Interviewer: The target is the fructose-specific IIB component of a PTS system from the Terrabacteria group: MNIVAVTACATGVAHTFMAKRAIEDAAKKRGHDIKVETQGATGIEDALTPEDLKAADILILATDIKLAKMERFDQVKKVTIPVSTAIKNANGVIKRIEEKLES

The starting antibody Fv, numbered sequentially along each chain, is: VH: EVQLQESGPSLVKPSQTLSLTCSVTGDSVTDDVWNWIRKFPGNKLEYMGYIIPQGSTGYNPSLKSRISITRDTSKNQYYLQLNSVTTEDTATYYCARWNLDGTEVYWGQGTTLTVSS VL: DVLMTQTPLSLPVSLGDQASISCRSSQSLTLLNGTDALEWYLQKPGQSPKLLIYKASNLVSGVPDRFSGSGSGTDFTLKISRVEAEDLGVYYCFQTASEPFTFGAGTKLELK

Co-folded model of the target and the binder:
């Protein structure tokens, strides 16, 4: 699958990057393409392009705050999780997505 | 309560690999964030990297080609490996645990490691 | 890398004095929700560092209320209203707003 994600955390940029690494590792381990945008102190980094969103099978929103430029995601199939869920069990999140989309 | 204890050699030769163990009691290394930090002579602190519950790691880019952080959940330990050391790697090394909400921090006692011929 | 500049590097005091320590960052530490990713640590002689303050101004449970943190963006201050002997040691500011996470050089609080 082509998976895209956005991570953002109110607790600190550390959790934003931790969630990004967790999602990236889980997706790669399970054989998926992955791109992760972060929203933090320096604004949006590695921004998802319209092309990325069009090609995506699913968007993961791993966030504890309101995201910037949310309208980009209006027409994309998406799931929202807490940042802590990504840090603790991104593997489980990706597995559940596989089960639901492959049915 | 949560306790962390560093162990490993006190002396390593240049070009060798530094290997340290953090032994944890009172919590699981599969919970929260587990870190390595070092203090150089002269009291400068450097954050080295972390391992999170899912198993992913993040490293200081200045160390990225040389550093590895791993864990053994059956022993409740996590490890620091630093390759190709020089005398500039002489420091006191700390393992540390941050809870996910950032309100609790536990540090080990620290272990001094000297890189010398 | 975010540079963290602490002033002064050495702060001699008498017990009971008010103490003030400054930390400045080379870029803003303010997160999208308006909080600052800035912590203060104290390392007493012969001990490991201990977290005193997180998010610039929040005292860790058990830290005496004579400690306070203030500031935002790039300028932060730690204050001790009445220095006690157990407050002596090296104070570090630490940022987690940008990787790599970085410490200030430290401020040694010591008796005159």
């Amino acid at each position: 699958m082509n998976i895209v994600a956005v991570t953002a955390c109110a607790t600190g940029v550390a959790h934003t990057f931790m969630a990004k690494r967790a999602i990236e590792d889980a997706a790669k381990k399970r054989g998926h393409d992955i791109k992760v945008e972060t929203q933090g102190a320096t604004g949006i980094e590695d921004a998802l392009t319209p092309e990325d969103l069009k090609a995506a099978d699913i968007l993961i929103l791993a966030t504890d705050i309101k995201l910037a430029k949310m309208e980009r995601f209006d027409q994309v199939k998406k799931v929202t999780i807490p940042v802590s869920t990504a840090i603790k069990n991104a593997n489980g999140v990706i597995k559940r997505i596989e089960e639901k989309l492959e049915s | 309560e949560v306790q962390l204890q560093e162990s490993g050699p006190s002396l390593v030769k240049p070009s060798q690999t530094l290997s340290l163990t953090c032994s944890v009691t009172g919590d699981s290394v599969t919970d929260d964030v587990w870190n390595w930090i070092r203090k150089f002579p002269g009291n400068k602190l450097e954050y080295m990297g972390y391992i999170i519950p899912q198993g992913s790691t993040g490293y200081n880019p200045s160390l990225k080609s040389r550093i590895s952080i791993t864990r053994d959940t059956s022993k409740n330990q996590y490890y620091l490996q630093l390759n190709s050391v020089t005398t500039e790697d002489t420091a006191t090394y700390y393992c540390a645990r941050w809870n996910l909400d950032g309100t609790e921090v536990y540090w080990g006692q620290g272990t001094t490691l000297t890189v010398s011929s | 890398d975010v540079l963290m500049t602490q002033t002064p590097l050495s702060l001699p005091v008498s017990l009971g004095d008010q103490a003030s320590i400054s930390c400045r960052s080379s870029q803003s530490l303010t997160l999208l929700n308006g909080t600052d990713a800035l912590e203060w640590y104290l390392q007493k002689p012969g001990q490991s560092p201990k977290l005193l303050i997180y998010k610039a101004s929040n005292l860790v449970s058990g830290v005496p209320d004579r400690f306070s943190g203030s500031g935002s963006g790039t300028d932060f201050t730690l204050k001790i209203s009445r220095v006690e002997a157990e407050d002596l040691g090296v104070y570090y500011c630490f940022q987690t707003a940008s990787e790599p996470f970085t410490f200030g050089a430290g401020t040694k609080l010591e008796l005159k």

Designer: All structures and binding outcomes here are computed predictions, and none has been measured.

Interviewer: What happens with VH I52->L + VL L31->F?

Designer: The pair is predicted to improve binding and becomes the working design. VH L52 keeps isoleucine's contacts with target M18 and I87. VL L31 lay against target G12 and V13, whereas phenylalanine spreads over A10, G12, G40 and A41, small residues that plausibly leave room for a flat ring. VH Q54 also rearranges its hydrogen bonds, so the credit cannot be assigned.

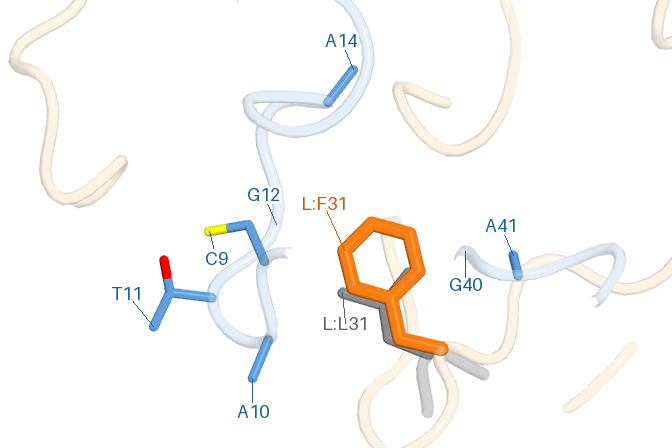
VL L31->F near target A10, G12, G40 and A41, with the old side chain gray, the new one orange and target residues blue. Only one of the repeated predictions is pictured each time, with dashes for its possible hydrogen bonds; the text follows the consensus of the predictions, so the two can differ.

Interviewer: And VH Q54->Y + VH W98->L?

Designer: This candidate is a far poorer predicted binder. VH Q54 hydrogen-bonds to target N89, N91 and the backbone of A90 and N91, and tyrosine retains only the N89 bond. VH W98 rested on target V13 and M18, which the smaller leucine no longer reaches. Either loss could be costly.

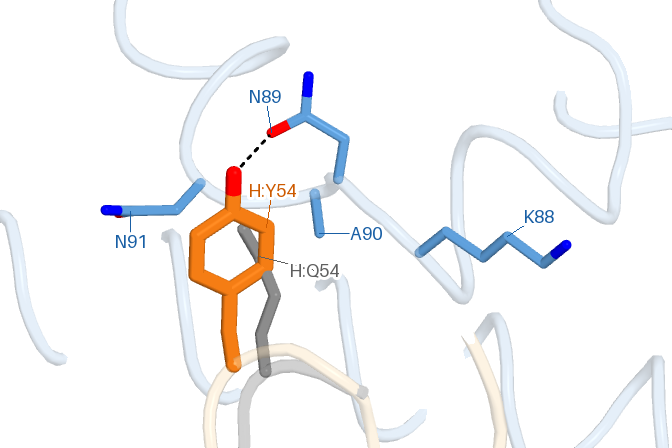
VH Q54->Y beside target K88, N89, A90 and N91.

Interviewer: What about VH L52->R + VL T30->V?

Designer: They are expected to reduce affinity sharply, and no reliable binding arrangement emerges. VL T30 only grazed target A41, while VH L52 sat against the hydrophobic M18 and I87. A long, charged arginine there seems the likelier problem.

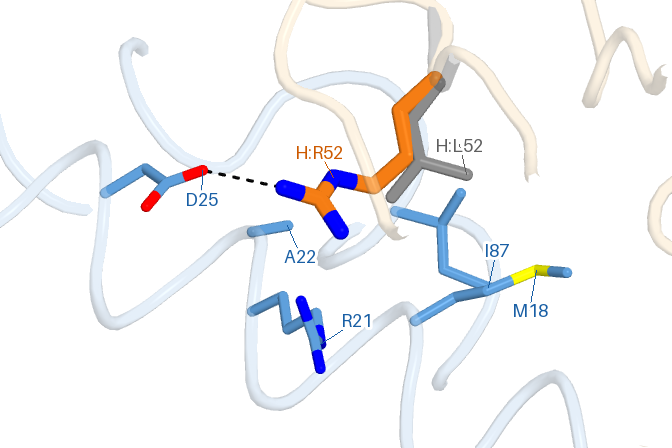
VH L52->R with target M18, R21, A22, D25 and I87.

Interviewer: How does VH G102->L + VL N33->G fare?

Designer: Predicted binding is essentially unchanged, so neither is kept. VH L102 leans on target G12 and H15, where glycine had little contact, but VL G33 gives up asparagine's packing and hydrogen bond at target A10. The effects may cancel, or both may be small.

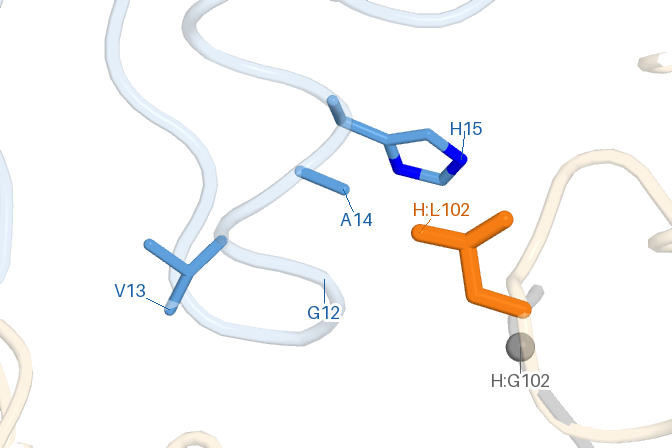
VH G102->L near target G12, V13, A14 and H15.

Interviewer: Take VH S56->R + VL N33->H + VL T96->E.

Designer: The combination is predicted to destabilize the complex severely. VH R56 trades serine's hydrogen bond to target D25 for a salt bridge, but comes close to the like-charged target R21. VL H33 shifts from target A10 to K66. VL E96 keeps the backbone bond to target A14 yet loses threonine's hold on V13. Charge repulsion is one of several possible causes.

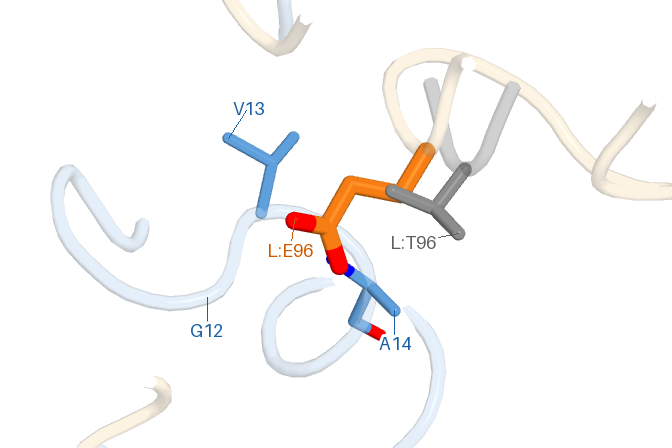
VL T96->E beside target G12, V13 and A14.

Interviewer: What comes of VH P53->W + VL T35->G?

Designer: The prediction is impaired binding. VH P53 nestled against target I87 and K88, and tryptophan, despite its size, finds no lasting contact. VL G35 loses threonine's hydrogen bond to the target A10 backbone. Proline may also shape its loop, since neighboring VH Q54 loses contacts too.

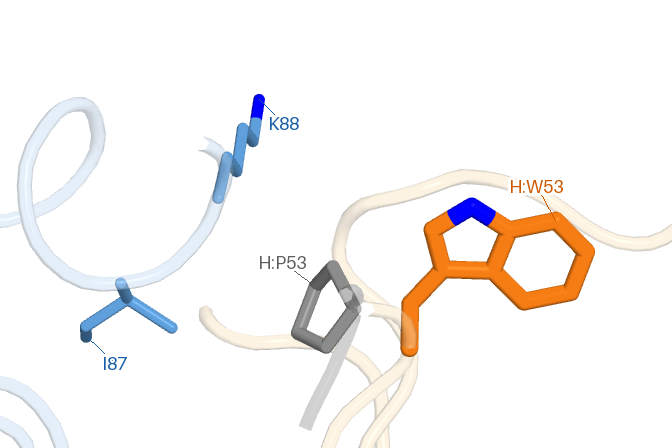
VH P53->W with target I87 and K88.

Interviewer: And VH S56->I + VL L29->V?

Designer: Expected affinity falls steeply. Isoleucine puts a nonpolar group against the target D25 carboxylate, removing serine's hydrogen bond. VL position 29 just brushes target A41 with either residue. I suspect the lost polar partner, although valine could disturb its own loop.

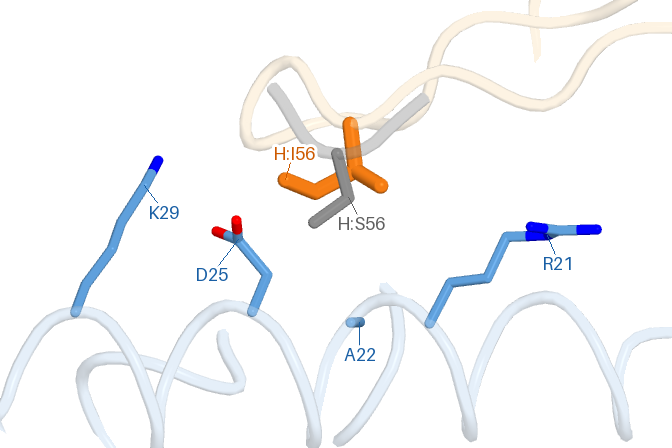
VH S56->I near target R21, A22, D25 and K29.

Interviewer: What does VL A97->Y + VL E99->R do?

Designer: It makes a poorer predicted binder. VL Y97 reaches target V13, where alanine only skimmed F17 and A41. VL R99 still lies against target F17, but the charge reversal removes the salt bridge to R21, and VH Y50 loses R21 as well. That arginine probably prefers an acidic neighbor.

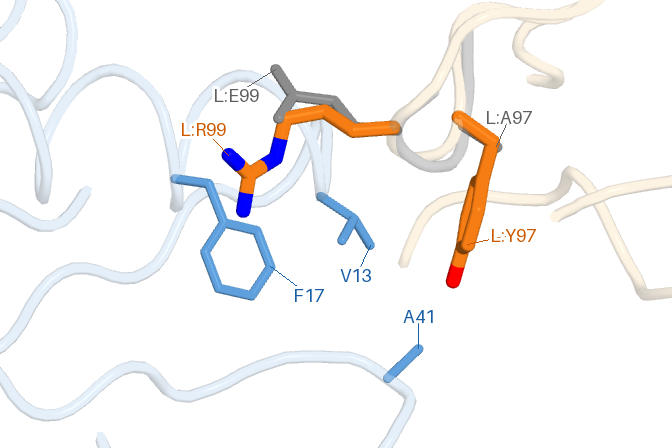
VL A97->Y + VL E99->R with target V13, F17 and A41, the old binder overlaid on the new pose.

Interviewer: How about VH Y50->W + VL F31->L?

Designer: The complex is predicted to be about as stable, and the working design stays. VH W50 still covers target M18 and R21. Tyrosine's hydrogen bond to R21 disappears, while the VH T57 backbone gains one. VL L31 keeps only target A10 from the ring's broad footprint, so either tryptophan compensates or that footprint matters less than it appears.

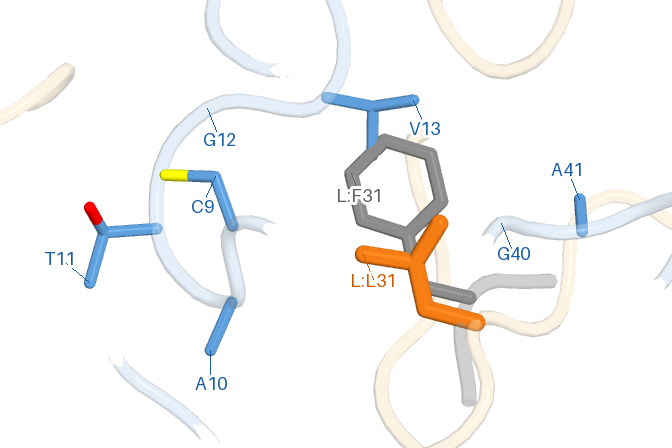
VL F31->L near target A10, G12, G40 and A41.

Interviewer: What follows from VH L52->Y + VL L29->F?

Designer: These are predicted to impair binding badly, leaving no trustworthy model of the complex. Tyrosine may be too bulky for leucine's place against target M18 and I87. VL L29 hardly met target A41, but a ring there could reshape its loop.

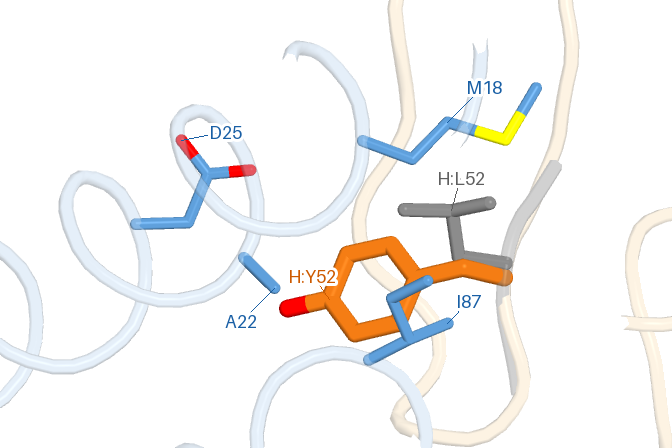
VH L52->Y with target M18, A22, D25 and I87.

Interviewer: And VH Y50->F + VL A97->G?

Designer: This pair is expected to enhance affinity, and both replacements enter the working design. VH F50 keeps the packing on target M18 and R21 without the hydrogen bond. VL G97 forms a backbone-to-backbone hydrogen bond with target A41, perhaps because glycine allows a closer approach. Elsewhere, VL K55 gains bonds to the backbone of target A10 and T11, and VL Q27 meets T42.

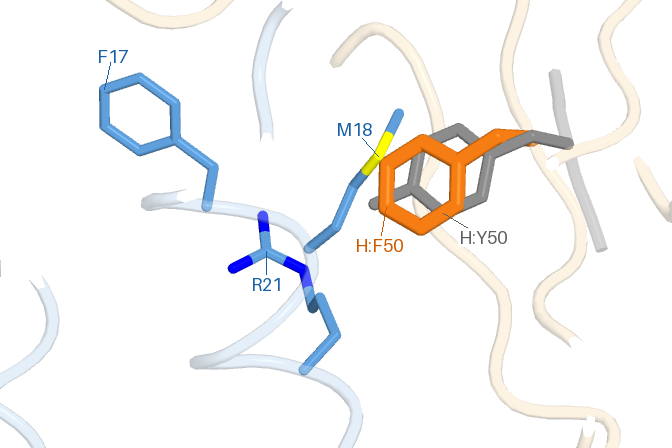
VH Y50->F beside target F17, M18 and R21.

Interviewer: Where does VH Q54->R + VL L29->Y lead?

Designer: To a predicted destabilization of the complex. VH R54 holds only target N89, giving up glutamine's contacts with K88, A90 and N91. VL Y29 settles on target A41 and T42, while VL F31 slides from C9, A10 and G40 toward T42 and G43. The tyrosine's new packing may come at its neighbor's expense.

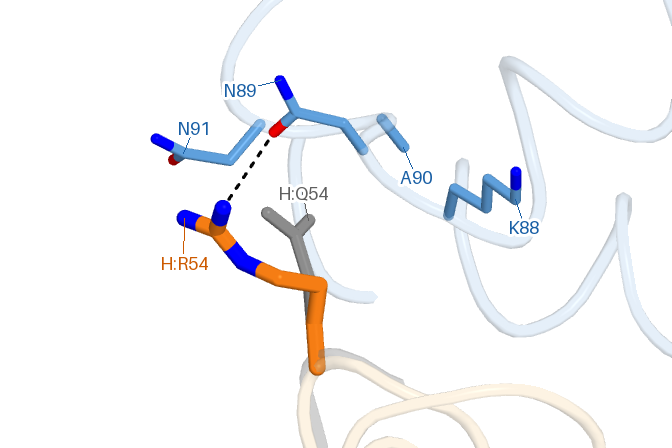
VH Q54->R near target K88, N89, A90 and N91.

Interviewer: Consider VL L32->N + VL K55->G.

Designer: That candidate is expected to reduce affinity. VL N32 exchanges leucine's packing on target A68 for a hydrogen bond to the K66 backbone. VL G55 has no side chain to reach the backbone of target A10 and T11, and losing those lysine bonds plausibly outweighs the new one.

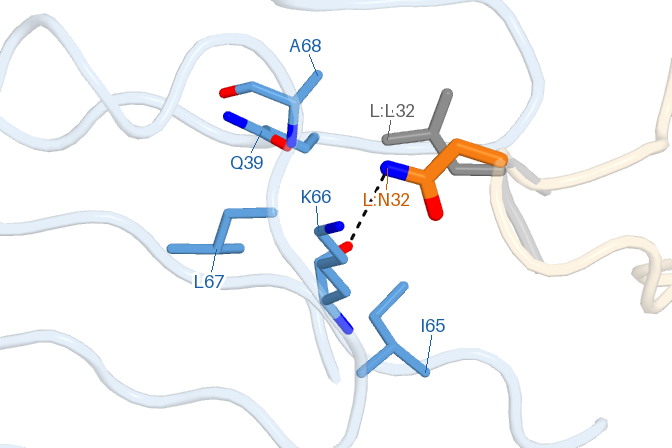
VL L32->N with target Q39, I65, K66 and A68.

Interviewer: What about VH L52->F + VH Q54->M?

Designer: Predicted binding is much poorer, with no dependable placement on the target. Phenylalanine may crowd target M18 and I87, and methionine cannot reproduce glutamine's hydrogen bonds around N89 and N91. Arginine, tyrosine and phenylalanine at VH 52 all accompany this result, suggesting a size limit, though each comes with another replacement.

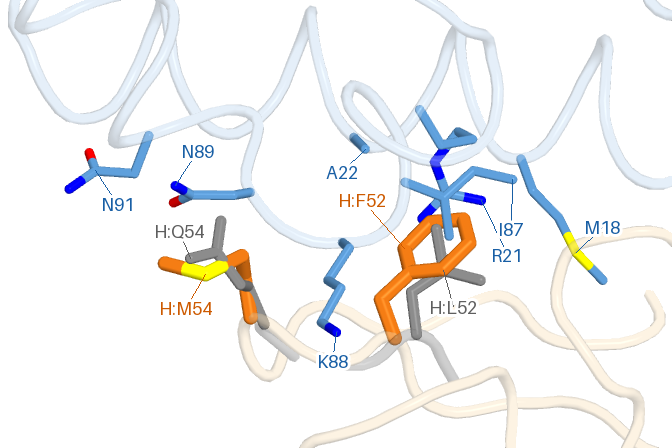
VH L52->F + VH Q54->M near target M18, I87, N89 and N91.

Interviewer: And VH S56->R + VL E99->A?

Designer: Together they are predicted to destabilize the complex greatly, and its geometry is uncertain. Alanine removes the acid paired with target R21, while arginine replaces the serine bonded to target D25. By inference, positive charge is added near R21 just as its counter-charge is taken away.

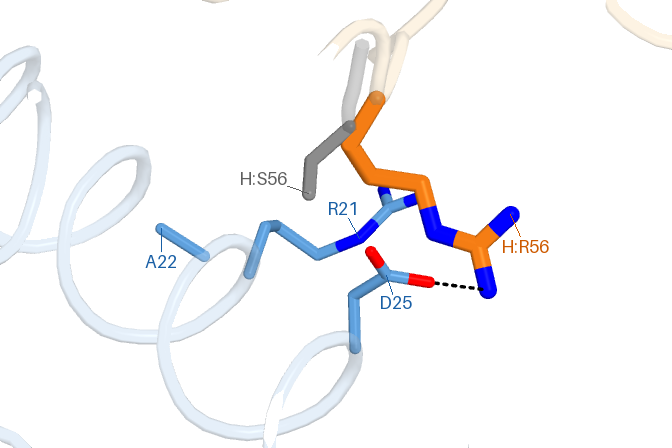
VH S56->R beside target R21, A22 and D25.

Interviewer: How does VH F50->Y + VH G102->S + VL L32->R turn out?

Designer: It is a better predicted binder and becomes the working design. VH Y50 restores the hydrogen bond to target R21. VL R32 keeps leucine's contact with target A68, and its longer, polar side chain also packs and hydrogen-bonds with Q39. VH S102 makes no lasting contact, but nearby VH D101 gains a salt bridge to target K88 and VH L100 meets H15. Any of these could contribute.

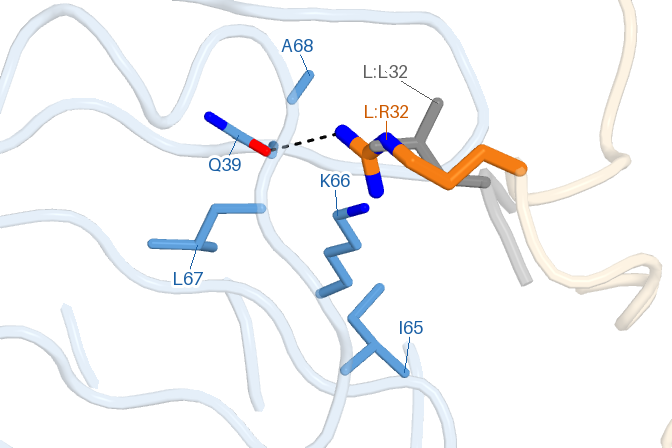
VL L32->R with target Q39, I65, K66 and A68.

Interviewer: What happens with VL N33->I + VL A37->G?

Designer: The replacements are predicted to impair binding. VL I33 packs against target I65, which asparagine only grazed, but VL G37 loses alanine's contact with target V13. VL Q27 and S98 also let go of target T42, and VL K55 loses its bond to T11, suggesting a wider loosening of VL.

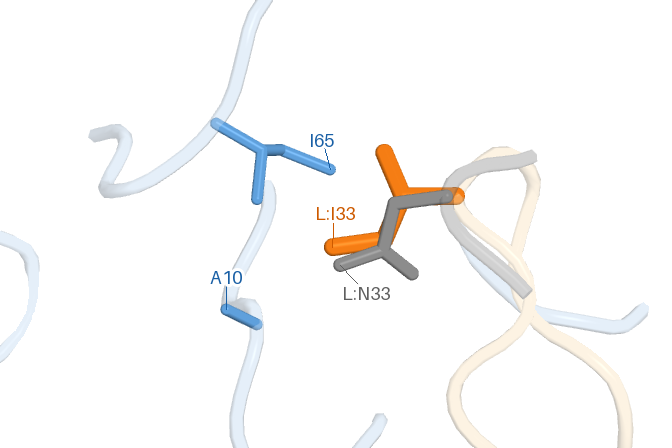
VL N33->I near target A10 and I65.

Interviewer: And VH V33->I + VH D101->E + VL T35->V?

Designer: Expected affinity is about level, so they are not carried forward. VH I33 touches target M18 as valine did, VH E101 preserves the salt bridge to target K88, and VL position 35 remains marginal near target A10. Similar chemistry appears to do similar work.

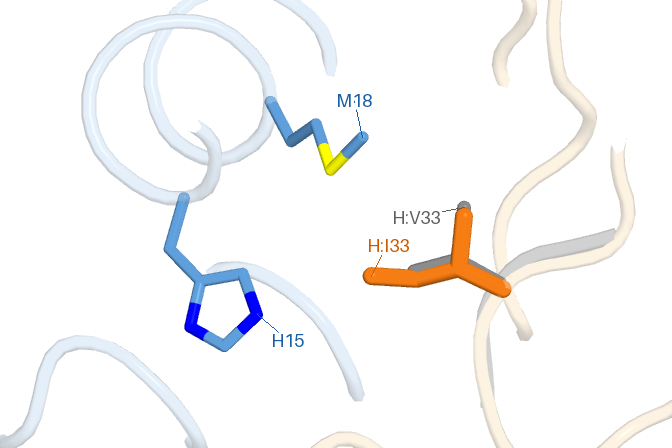
VH V33->I beside target H15 and M18.

Interviewer: Which design is best overall?

Designer: The working design, carrying VH I52->L + VH G102->S + VL L31->F + VL L32->R + VL A97->G. It is a far better predicted binder than the start, with a confidently modelled interface.

Its sequence is: VH: EVQLQESGPSLVKPSQTLSLTCSVTGDSVTDDVWNWIRKFPGNKLEYMGYILPQGSTGYNPSLKSRISITRDTSKNQYYLQLNSVTTEDTATYYCARWNLDSTEVYWGQGTTLTVSS VL: DVLMTQTPLSLPVSLGDQASISCRSSQSLTFRNGTDALEWYLQKPGQSPKLLIYKASNLVSGVPDRFSGSGSGTDFTLKISRVEAEDLGVYYCFQTGSEPFTFGAGTKLELK

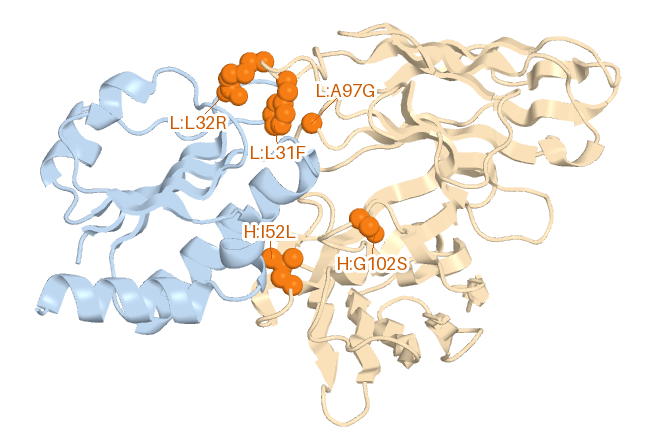
The whole final complex, with the target pale blue, the binder pale orange and side chains that differ from the start as orange spheres.

Interviewer: What does this target want from a binder?

Designer: The predictions favor hydrophobic cover for target M18 and I87: a compact aliphatic residue at VH 52, an aromatic at VH 50, and VH V33, P53, W98 and L100 around them. Polar partners surround that patch. VH Q54 bonds to target N89 and N91, the small VH S56 to D25, and acids at VL 99 and VH 101 pair with target R21 and K88.

On the VL side, they favor close approach to the target's small loop residues, with F31 over A10, G40 and A41, G97 bonding to the A41 backbone, and K55 to that of A10 and T11. VL R32 reaches target Q39, and VL A37 touches V13.

They disfavor rings or arginine at VH 52, bulk at VH 56, replacing VH Q54 or VL L29, and removing the acid beside target R21. Because every candidate combines replacements, these preferences for single positions remain inferences.